# A nanobody against a Pseudomonas DUF1652 protein

An asparagine on a helix is the most distinctive residue of this site, a polar side chain that meets the starting nanobody's CDR1 and CDR3 together. It belongs to our target, a DUF1652 domain-containing protein from Pseudomonas.

Target sequence: MFLSALELRNIIESSFLPKRCQCTLSPDLSMTVKVFGDHQTDHVDLHVSGIDASHLNGCREINELIAGLRSDLAKQTTSQHYSLRSRAL

Starting nanobody (VHH): QVQLQESGGGLVQAGGSLRLSCAASGSIFEIVLAGWYRQAPGKQREFVAISAALNNVPAGSVKGRFTISRDNAKNTVYLQMNSLEPEDTAVYYCNVLAETKTYWGQGTQVTVSA

The predicted pose of the binder on its target:
């Protein structure tokens, strides 16, 4: 992997500005992305877990992941619980 | 429809410099991420650099020699390549995420002679 966990996290979190985003990467390379609402609340507009980060080996793979997350964010107008398995890679 | 066009490739002697450009045509709004990757004959595609909103990250193999930059007003991404080595010989591809869609170009050849 050409990126550190910190570098990958920073790239993903900055990709949703101005919305606040929290990206966590576990030791087994399972990644969770939360994107929060605009009103400075703890309301979560997008919550995706179980993303396999072991296949994020280049800018193309990262761009495709973030494109999918941004598309999913645009489709959601209300907070709902769901699990979205990552198919990045 | 957005199209990407790489330019600035060519033949250069070892130790030389090149500046690659990747220009987006058409209506493109905010570039979210941009990057370069390269592929040499018989090798797997290799990450070169990423430009994110708050930081730029070069691959370890090119750190200190290559610098990615972008000009969002011109919808253009650049790769400044210094201290080129024969091992940098490859086709260089630009990749851009704008809004929710990704784009890539056709590539530009860089050849570094010993």
């Amino acid at each position: 992997m050409f990126l550190s966990a910190l570098e990958l996290r920073n790239i993903i979190e900055s990709s949703f500005l101005p919305k606040r985003c929290q990206c966590t990467l576990s030791p087994d390379l399972s990644m969770t992305v939360k994107v929060f609402g605009d009103h400075q609340t703890d309301h979560v507009d997008l919550h995706v877990s179980g993303i396999d980060a072991s296949h994020l080996n280049g800018c193309r793979e990262i761009n495709e992941l973030i494109a999918g997350l941004r598309s999913d964010l645009a489709k959601q107008t209300t907070s709902q619980h769901y699990s979205l398995r990552s198919r990045a890679l | 429809q957005v199209q990407l066009q790489e330019s600035g490739g060519g033949l250069v002697q070892a130790g030389g410099s090149l500046r690659l450009s990747c220009a987006a045509s058409g209506s493109i709004f905010e570039i979210v991420l941009a990057g370069w990757y390269r592929q040499a004959p018989g090798k797997q595609r290799e990450f070169v650099a990423i430009s994110a909103a708050l930081n730029n990250v070069p691959a370890g193999s090119v750190k200190g020699r290559f610098t990615i930059s972008r000009d969002n007003a011109k919808n253009t991404v650049y790769l400044q390549m210094n201290s080129l080595e024969p091992e940098d010989t490859a086709v260089y591809y630009c990749n851009v995420l704008a809004e929710t869609k990704t784009y890539w170009g056709q590539g530009t050849q860089v050849t570094v002679s010993a």

All structures and binding outcomes here are predicted, and none is measured. The nanobody's 114 residues are numbered sequentially, without an antibody scheme.

That asparagine is target N63. Its helix also offers C59, R60, I66 and R70, while another presents E7, I11, S14 and S15. Each mutant is built on the incumbent, the best design so far, and compared with it. Swapped residues are always the binder's, and the partners they contact are the target's.

## 1. V32->Y and V57->E

V32 in CDR1 rests against target S15 and R70, and V57 in CDR2 against L3 and E7. The double mutant looks like a far worse binder than the start in the prediction. It has no reliable placement on the target. Tyrosine may crowd its neighbours, or glutamate may repel target E7.

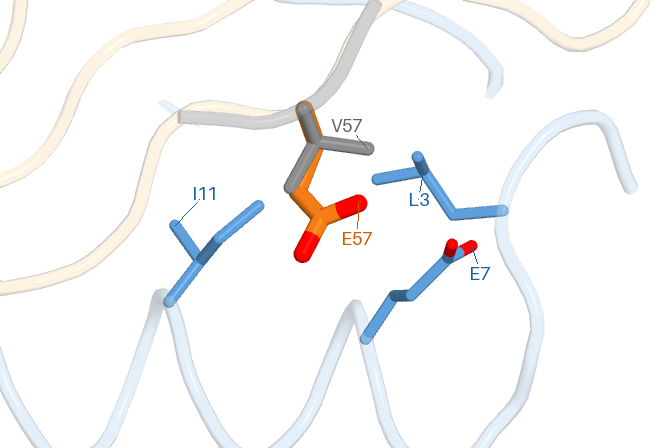
V57->E beside target L3, E7 and I11, with the old side chain gray, the new one orange and target residues blue. Here and below, any dashes link polar atoms that lie close in one sampled model; the text goes by what most predictions agree on, which may be fewer bonds.

## 2. T100->I

T100 in CDR3 lies against target R70 and S71. The predicted outcome of this swap is a loss of binding. Isoleucine keeps both partners and binder F47 picks up target C59, so the contacts do not explain the loss.

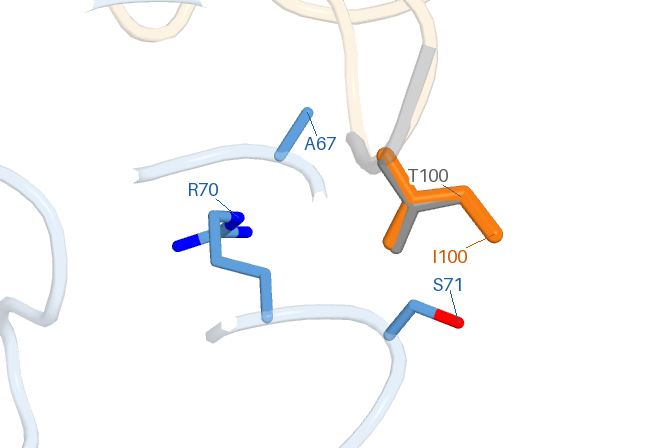
T100->I with target A67, R70 and S71.

## 3. V32->A and V96->E

V32 contacts target S15 and R70, while V96 in CDR3 only grazes N63. The binder bearing both swaps is predicted to underperform the incumbent badly. No dependable complex emerges. Alanine may give up useful packing, or glutamate may bring charge where it is poorly solvated.

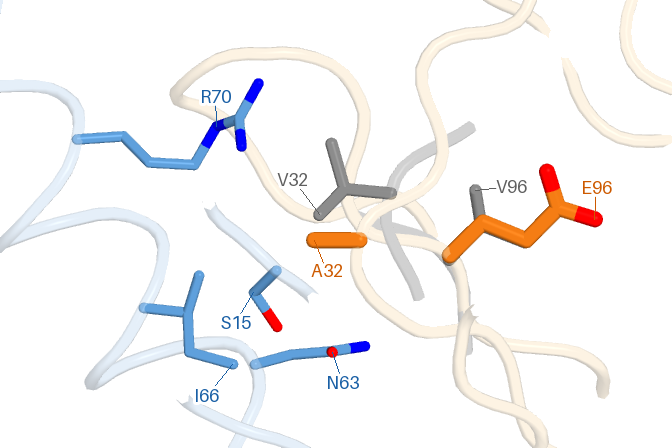
V32->A and V96->E with target S15, N63, I66 and R70.

## 4. F29->Y and L97->G

F29 in CDR1 has no consistent partner, whereas L97 in CDR3 leans on target N63, I66 and A67. Under these swaps, predicted affinity goes up, and both are carried forward.

Y29 still makes no lasting contact, and G97 only brushes N63. However, binder L33 gains a backbone hydrogen bond to N63, and binder I50 reaches target L3. Removing the leucine side chain may let CDR1 settle against the helix, although neither swap can be credited alone.

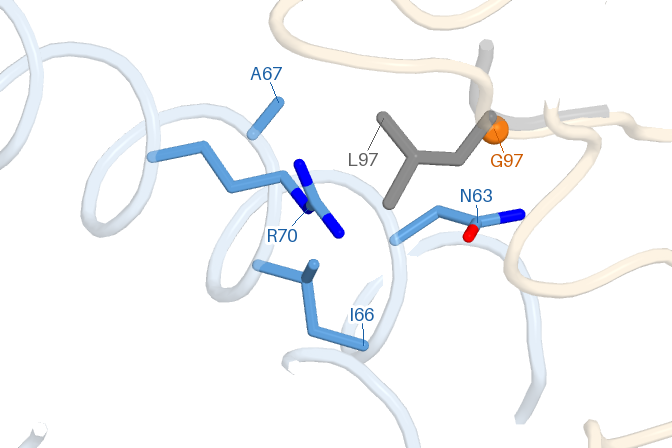
L97->G with target N63, I66, A67 and R70.

## 5. T100->A and T102->L

In CDR3, T100 meets target R70 and S71, and T102 meets N63. When you put these swaps into the binder, predicted affinity falls sharply. The binding geometry becomes uncertain. Both hydroxyls disappear beside a polar surface, but the changes in size could matter as much.

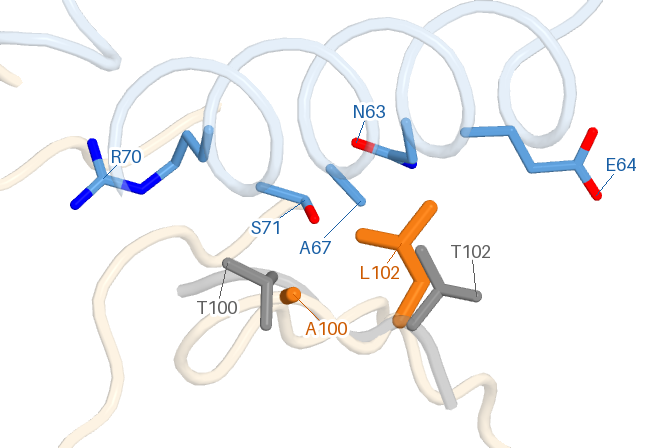
T100->A and T102->L with target N63, E64, A67, R70 and S71.

## 6. K101->W

K101 in CDR3 makes only glancing contact with target A67. The modelled tryptophan variant looks like a much worse binder than the incumbent. The large ring engages A67 no more than lysine does, and binder I50 loses target L3. These small changes hardly explain so large a drop.

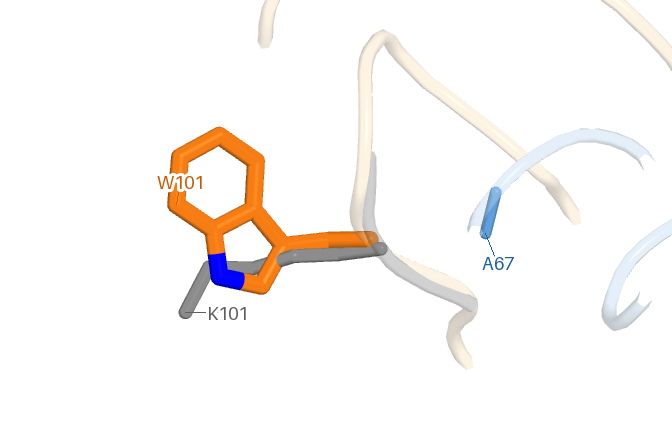
K101->W with target A67.

## 7. L33->N

In the incumbent, L33 of CDR1 sits among target I11, C59, I62 and N63, with its backbone hydrogen-bonded to N63. The computed outcome is a gain in binding, and this mutant becomes the incumbent.

N33 keeps the backbone bond and trades the leucine's packing for a hydrogen bond to target S15. In the binder's framework, Y37 now lies against target C59 and hydrogen-bonds to the backbone of C59 and R60, while binder R45 is no longer near the like charge of target R60. Binder F47 and I50 lose target L3. The smaller, polar side chain probably permits a seating with better polar pairing.

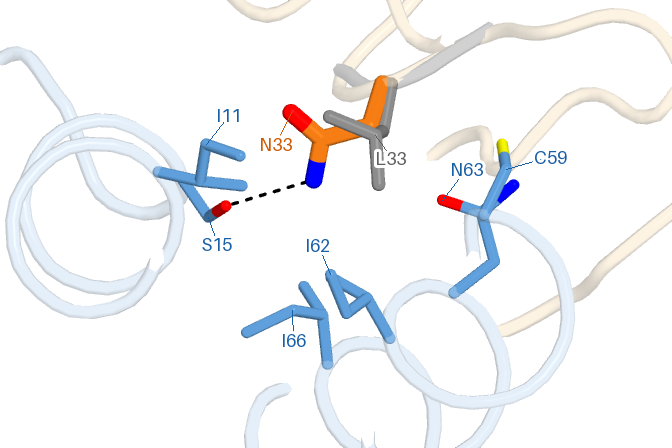
L33->N with target I11, S15, C59, I62, N63 and I66.

## 8. E99->D and T100->V

E99 in CDR3 hydrogen-bonds through its backbone to target R70, and T100 contacts R70 and S71. The binder bearing both swaps is predicted to perform like the incumbent, which stays. Those contacts survive, though binder F47 loses target F2. A backbone bond plausibly tolerates a shorter side chain, and valine is shaped much like threonine.

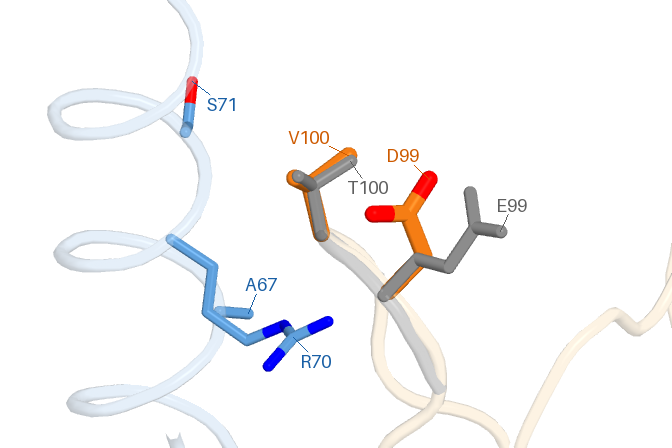
E99->D and T100->V with target A67, R70 and S71.

## 9. N55->D

N55 in CDR2 skims target E7, N10 and I11. Under this swap, expected affinity goes down steeply. The mutant cannot be placed with confidence. Because aspartate is nearly the same size as asparagine, its negative charge near target E7 is the likely trouble.

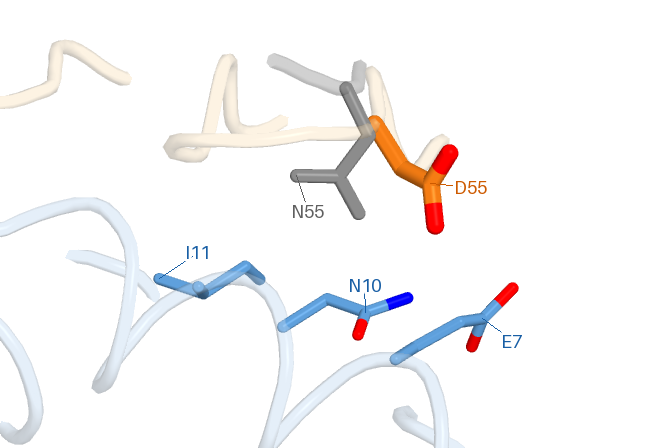
N55->D, laid onto the incumbent's pose, with target E7, N10 and I11.

## 10. I50->L and N55->V

I50 in CDR2 presses against target I11 and C59, and N55 lies at the fringe of E7, N10 and I11. When you make both swaps, computed affinity falls a long way. No clear binding mode remains. Leucine's different branching may fit poorly, or position 55 may need its neutral amide.

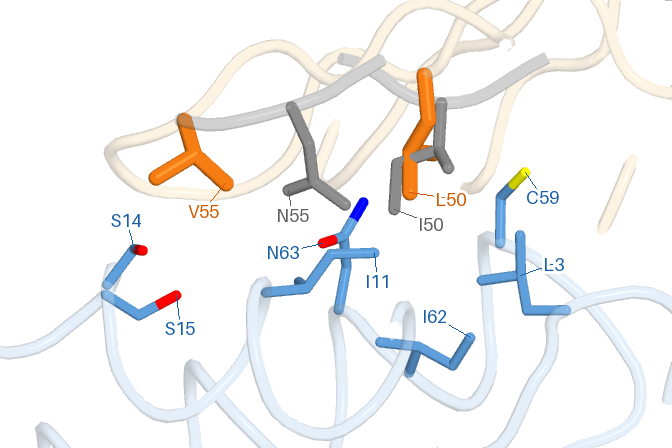
I50->L and N55->V with target L3, I11, S14, S15, C59, I62 and N63.

## 11. T100->V

T100, against target R70 and S71, now changes alone. The valine variant looks like neither a better nor a worse binder in the prediction, so threonine stays. Valine holds the same partners, and binder I50 adds target I62. The hydroxyl seems dispensable, while isoleucine's loss in an earlier background suggests a size limit.

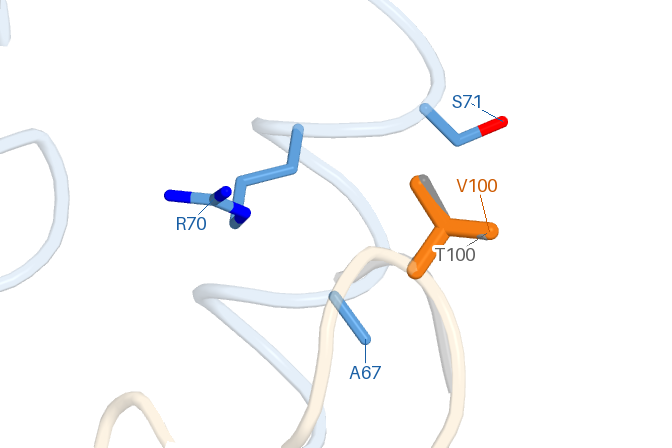
T100->V with target A67, R70 and S71.

## 12. G35->R and V96->R

G35 in CDR1 lightly contacts target C59, as V96 does N63. The predicted outcome is a heavy loss of binding. There is no trustworthy pose to inspect. Either arginine could be too bulky, and both add positive charge in the neighbourhood of target R60.

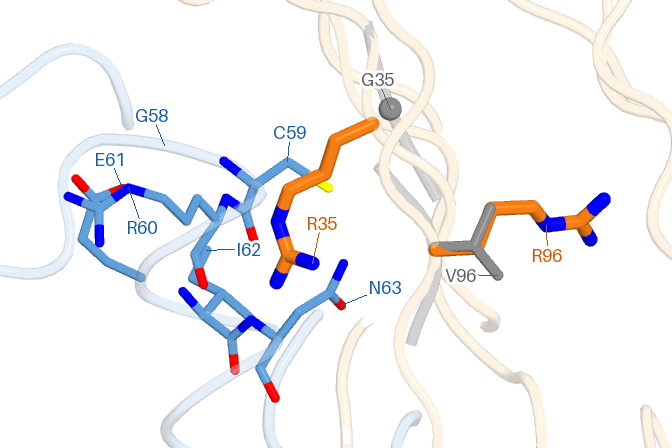
G35->R and V96->R, laid onto the incumbent's pose, with target G58 through N63.

## 13. V57->S

V57 rests on target L3 and E7. The binder bearing serine is predicted to underperform the incumbent by a wide margin. Its position on the target is unresolved. This single swap suggests that valine's nonpolar contact matters, and that a small hydroxyl side chain cannot supply it.

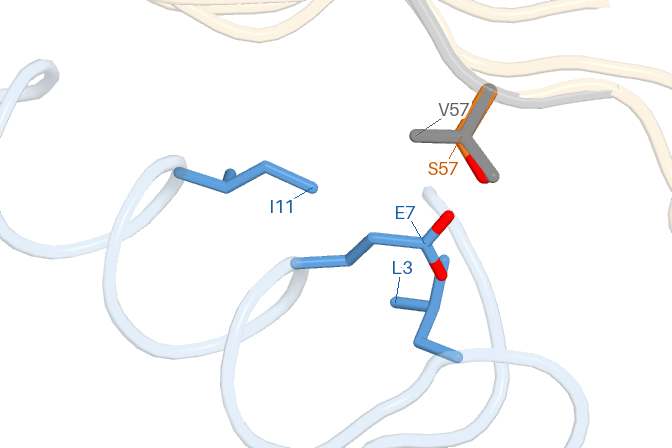
V57->S, laid onto the incumbent's pose, with target L3, E7 and I11.

## 14. A53->G and L54->E

In CDR2, L54 lies against target S14 and L17, which A53 only brushes. Under these swaps, modelled affinity goes down.

E54 has no stable partner, and G53 just reaches S14. Binder N33 loses its bond to target S15 and its backbone bond to N63, gaining a different bond to N63 and contact with I66. Binder N95 loses its bond to the backbone of target R60, and binder R45 again approaches that arginine. Losing the leucine's grip may unsettle the wider interface, though glycine could also contribute to the shift.

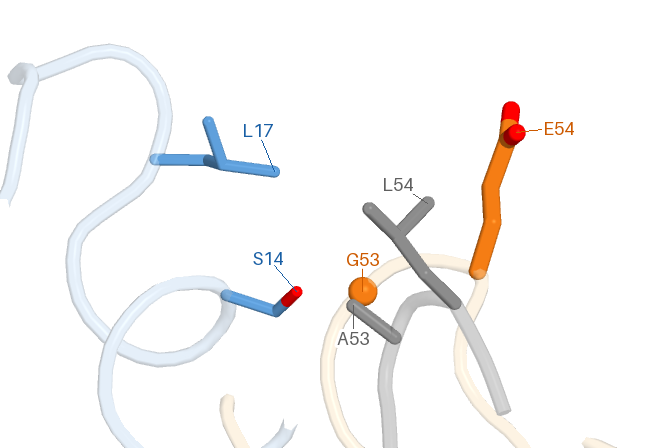
A53->G and L54->E with target S14 and L17.

## 15. I28->S

I28 in CDR1 makes no regular contact with the target. When you put serine here, predicted affinity holds, and the incumbent stays. Serine is equally unengaged, which probably explains the tolerance, although binder I50 does add target I62.

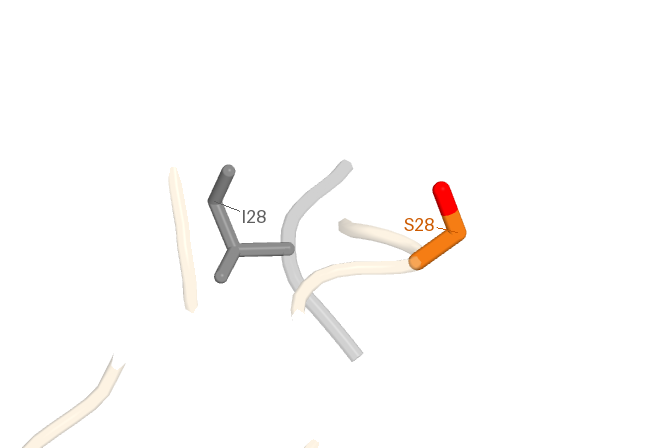
I28->S, with no target residue close enough to draw.

## 16. G97->K and T102->N

G97 grazes target N63, and T102 sits against N63 and E64. This variant looks like a far worse binder in the computation. It finds no convincing pose. Lysine may refill the space vacated by the original leucine, but asparagine at 102 could also be responsible.

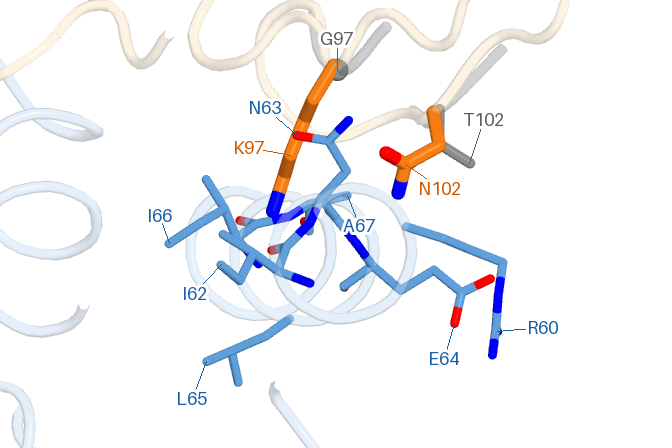
G97->K and T102->N, laid onto the incumbent's pose, with target R60 and I62 through A67.

## 17. L54->E

L54, which contacts target S14 and L17, is now swapped with binder A53 left intact. The expected outcome is a large loss of binding. Glutamate again finds no steady partner, and binder N33 loses its backbone bond to target N63, while binder I50 gains target I62.

Target L17 apparently favors a hydrophobic neighbour. The milder loss in mutant 14 suggests that glycine at 53 partly cushions this swap.

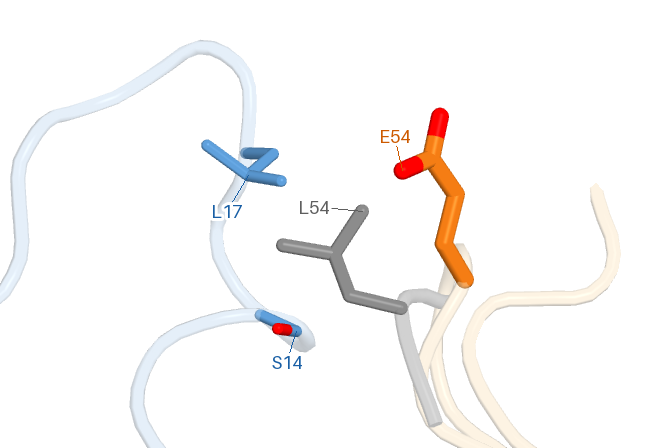
L54->E with target S14 and L17.

## 18. N95->Y and T102->A

N95 in CDR3 lies against target R60 and hydrogen-bonds to its backbone and to N63, while T102 contacts N63 and E64. The binder bearing both swaps is predicted to fall far short of the incumbent. Its placement is unreliable. Tyrosine probably cannot reproduce the compact amide's bridge, though trimming T102 may cost something too.

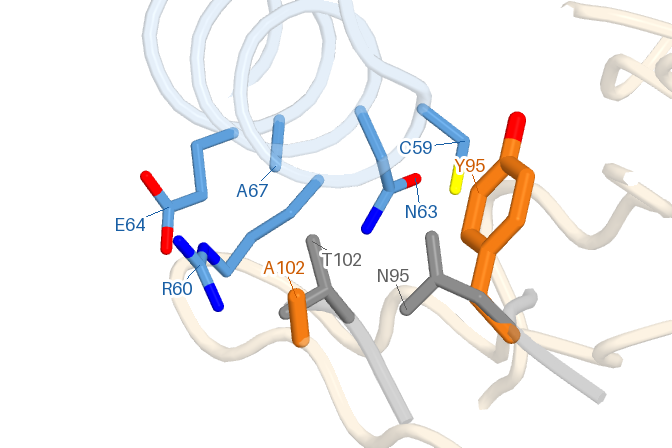
N95->Y and T102->A with target C59, R60, N63, E64 and A67.

## 19. G35->A and V57->P

G35 is just within reach of target C59, and V57 meets L3 and E7. Under these swaps, predicted affinity drops sharply. No well-defined complex results. Even a methyl group may crowd position 35, or proline may distort CDR2.

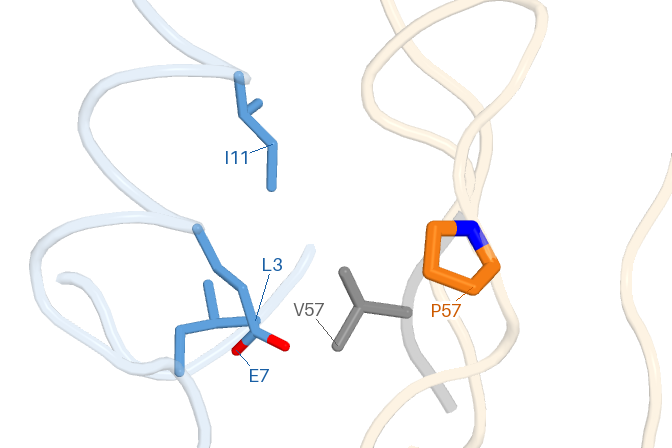
V57->P, laid onto the incumbent's pose, with target L3, E7 and I11.

## The final design and what the target wants

The best design is mutant 7, carrying F29->Y, L33->N and L97->G. It is predicted to bind far better than the start, with moderate confidence in the modelled interface.

Final sequence: QVQLQESGGGLVQAGGSLRLSCAASGSIYEIVNAGWYRQAPGKQREFVAISAALNNVPAGSVKGRFTISRDNAKNTVYLQMNSLEPEDTAVYYCNVGAETKTYWGQGTQVTVSA

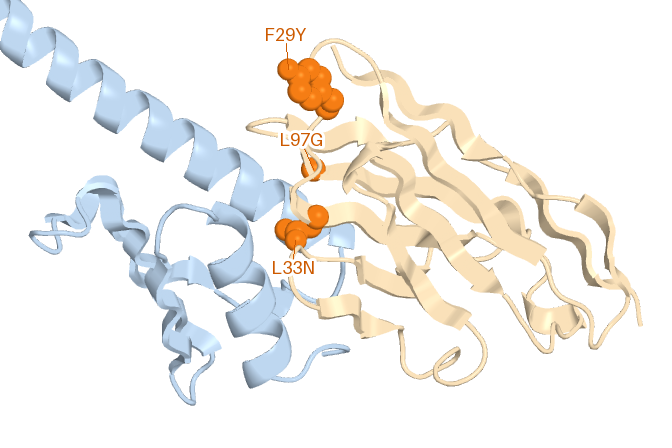
The final complex, with the target pale blue, the binder pale orange and side chains that differ from the start as orange spheres.

At the centre, the predictions favor compact, neutral hydrogen-bonding groups. Binder N33 links target S15 and N63, and binder N95 links N63 to the backbone of R60. Glycine is favored at nearby binder position 97, though its gain comes together with Y29. The framework aromatics Y37, F47 and W104 cover the target around G58 to E61, but none is tested by a swap.

Around that centre, the predictions favor hydrophobic side chains on the binder: L54 against target L17, V57 against target L3 and, less certainly, I50 against target I11 and V32 against target S15 and R70. Binder position 100 does best with small, branched threonine or valine, next to a backbone bond from position 99 to target R70.

The predictions argue against acids at binder positions 54 and 55, serine at 57, isoleucine at 100 and tryptophan at 101. They also favor keeping binder G35, N95, V96 and T102, although that evidence comes only from paired swaps.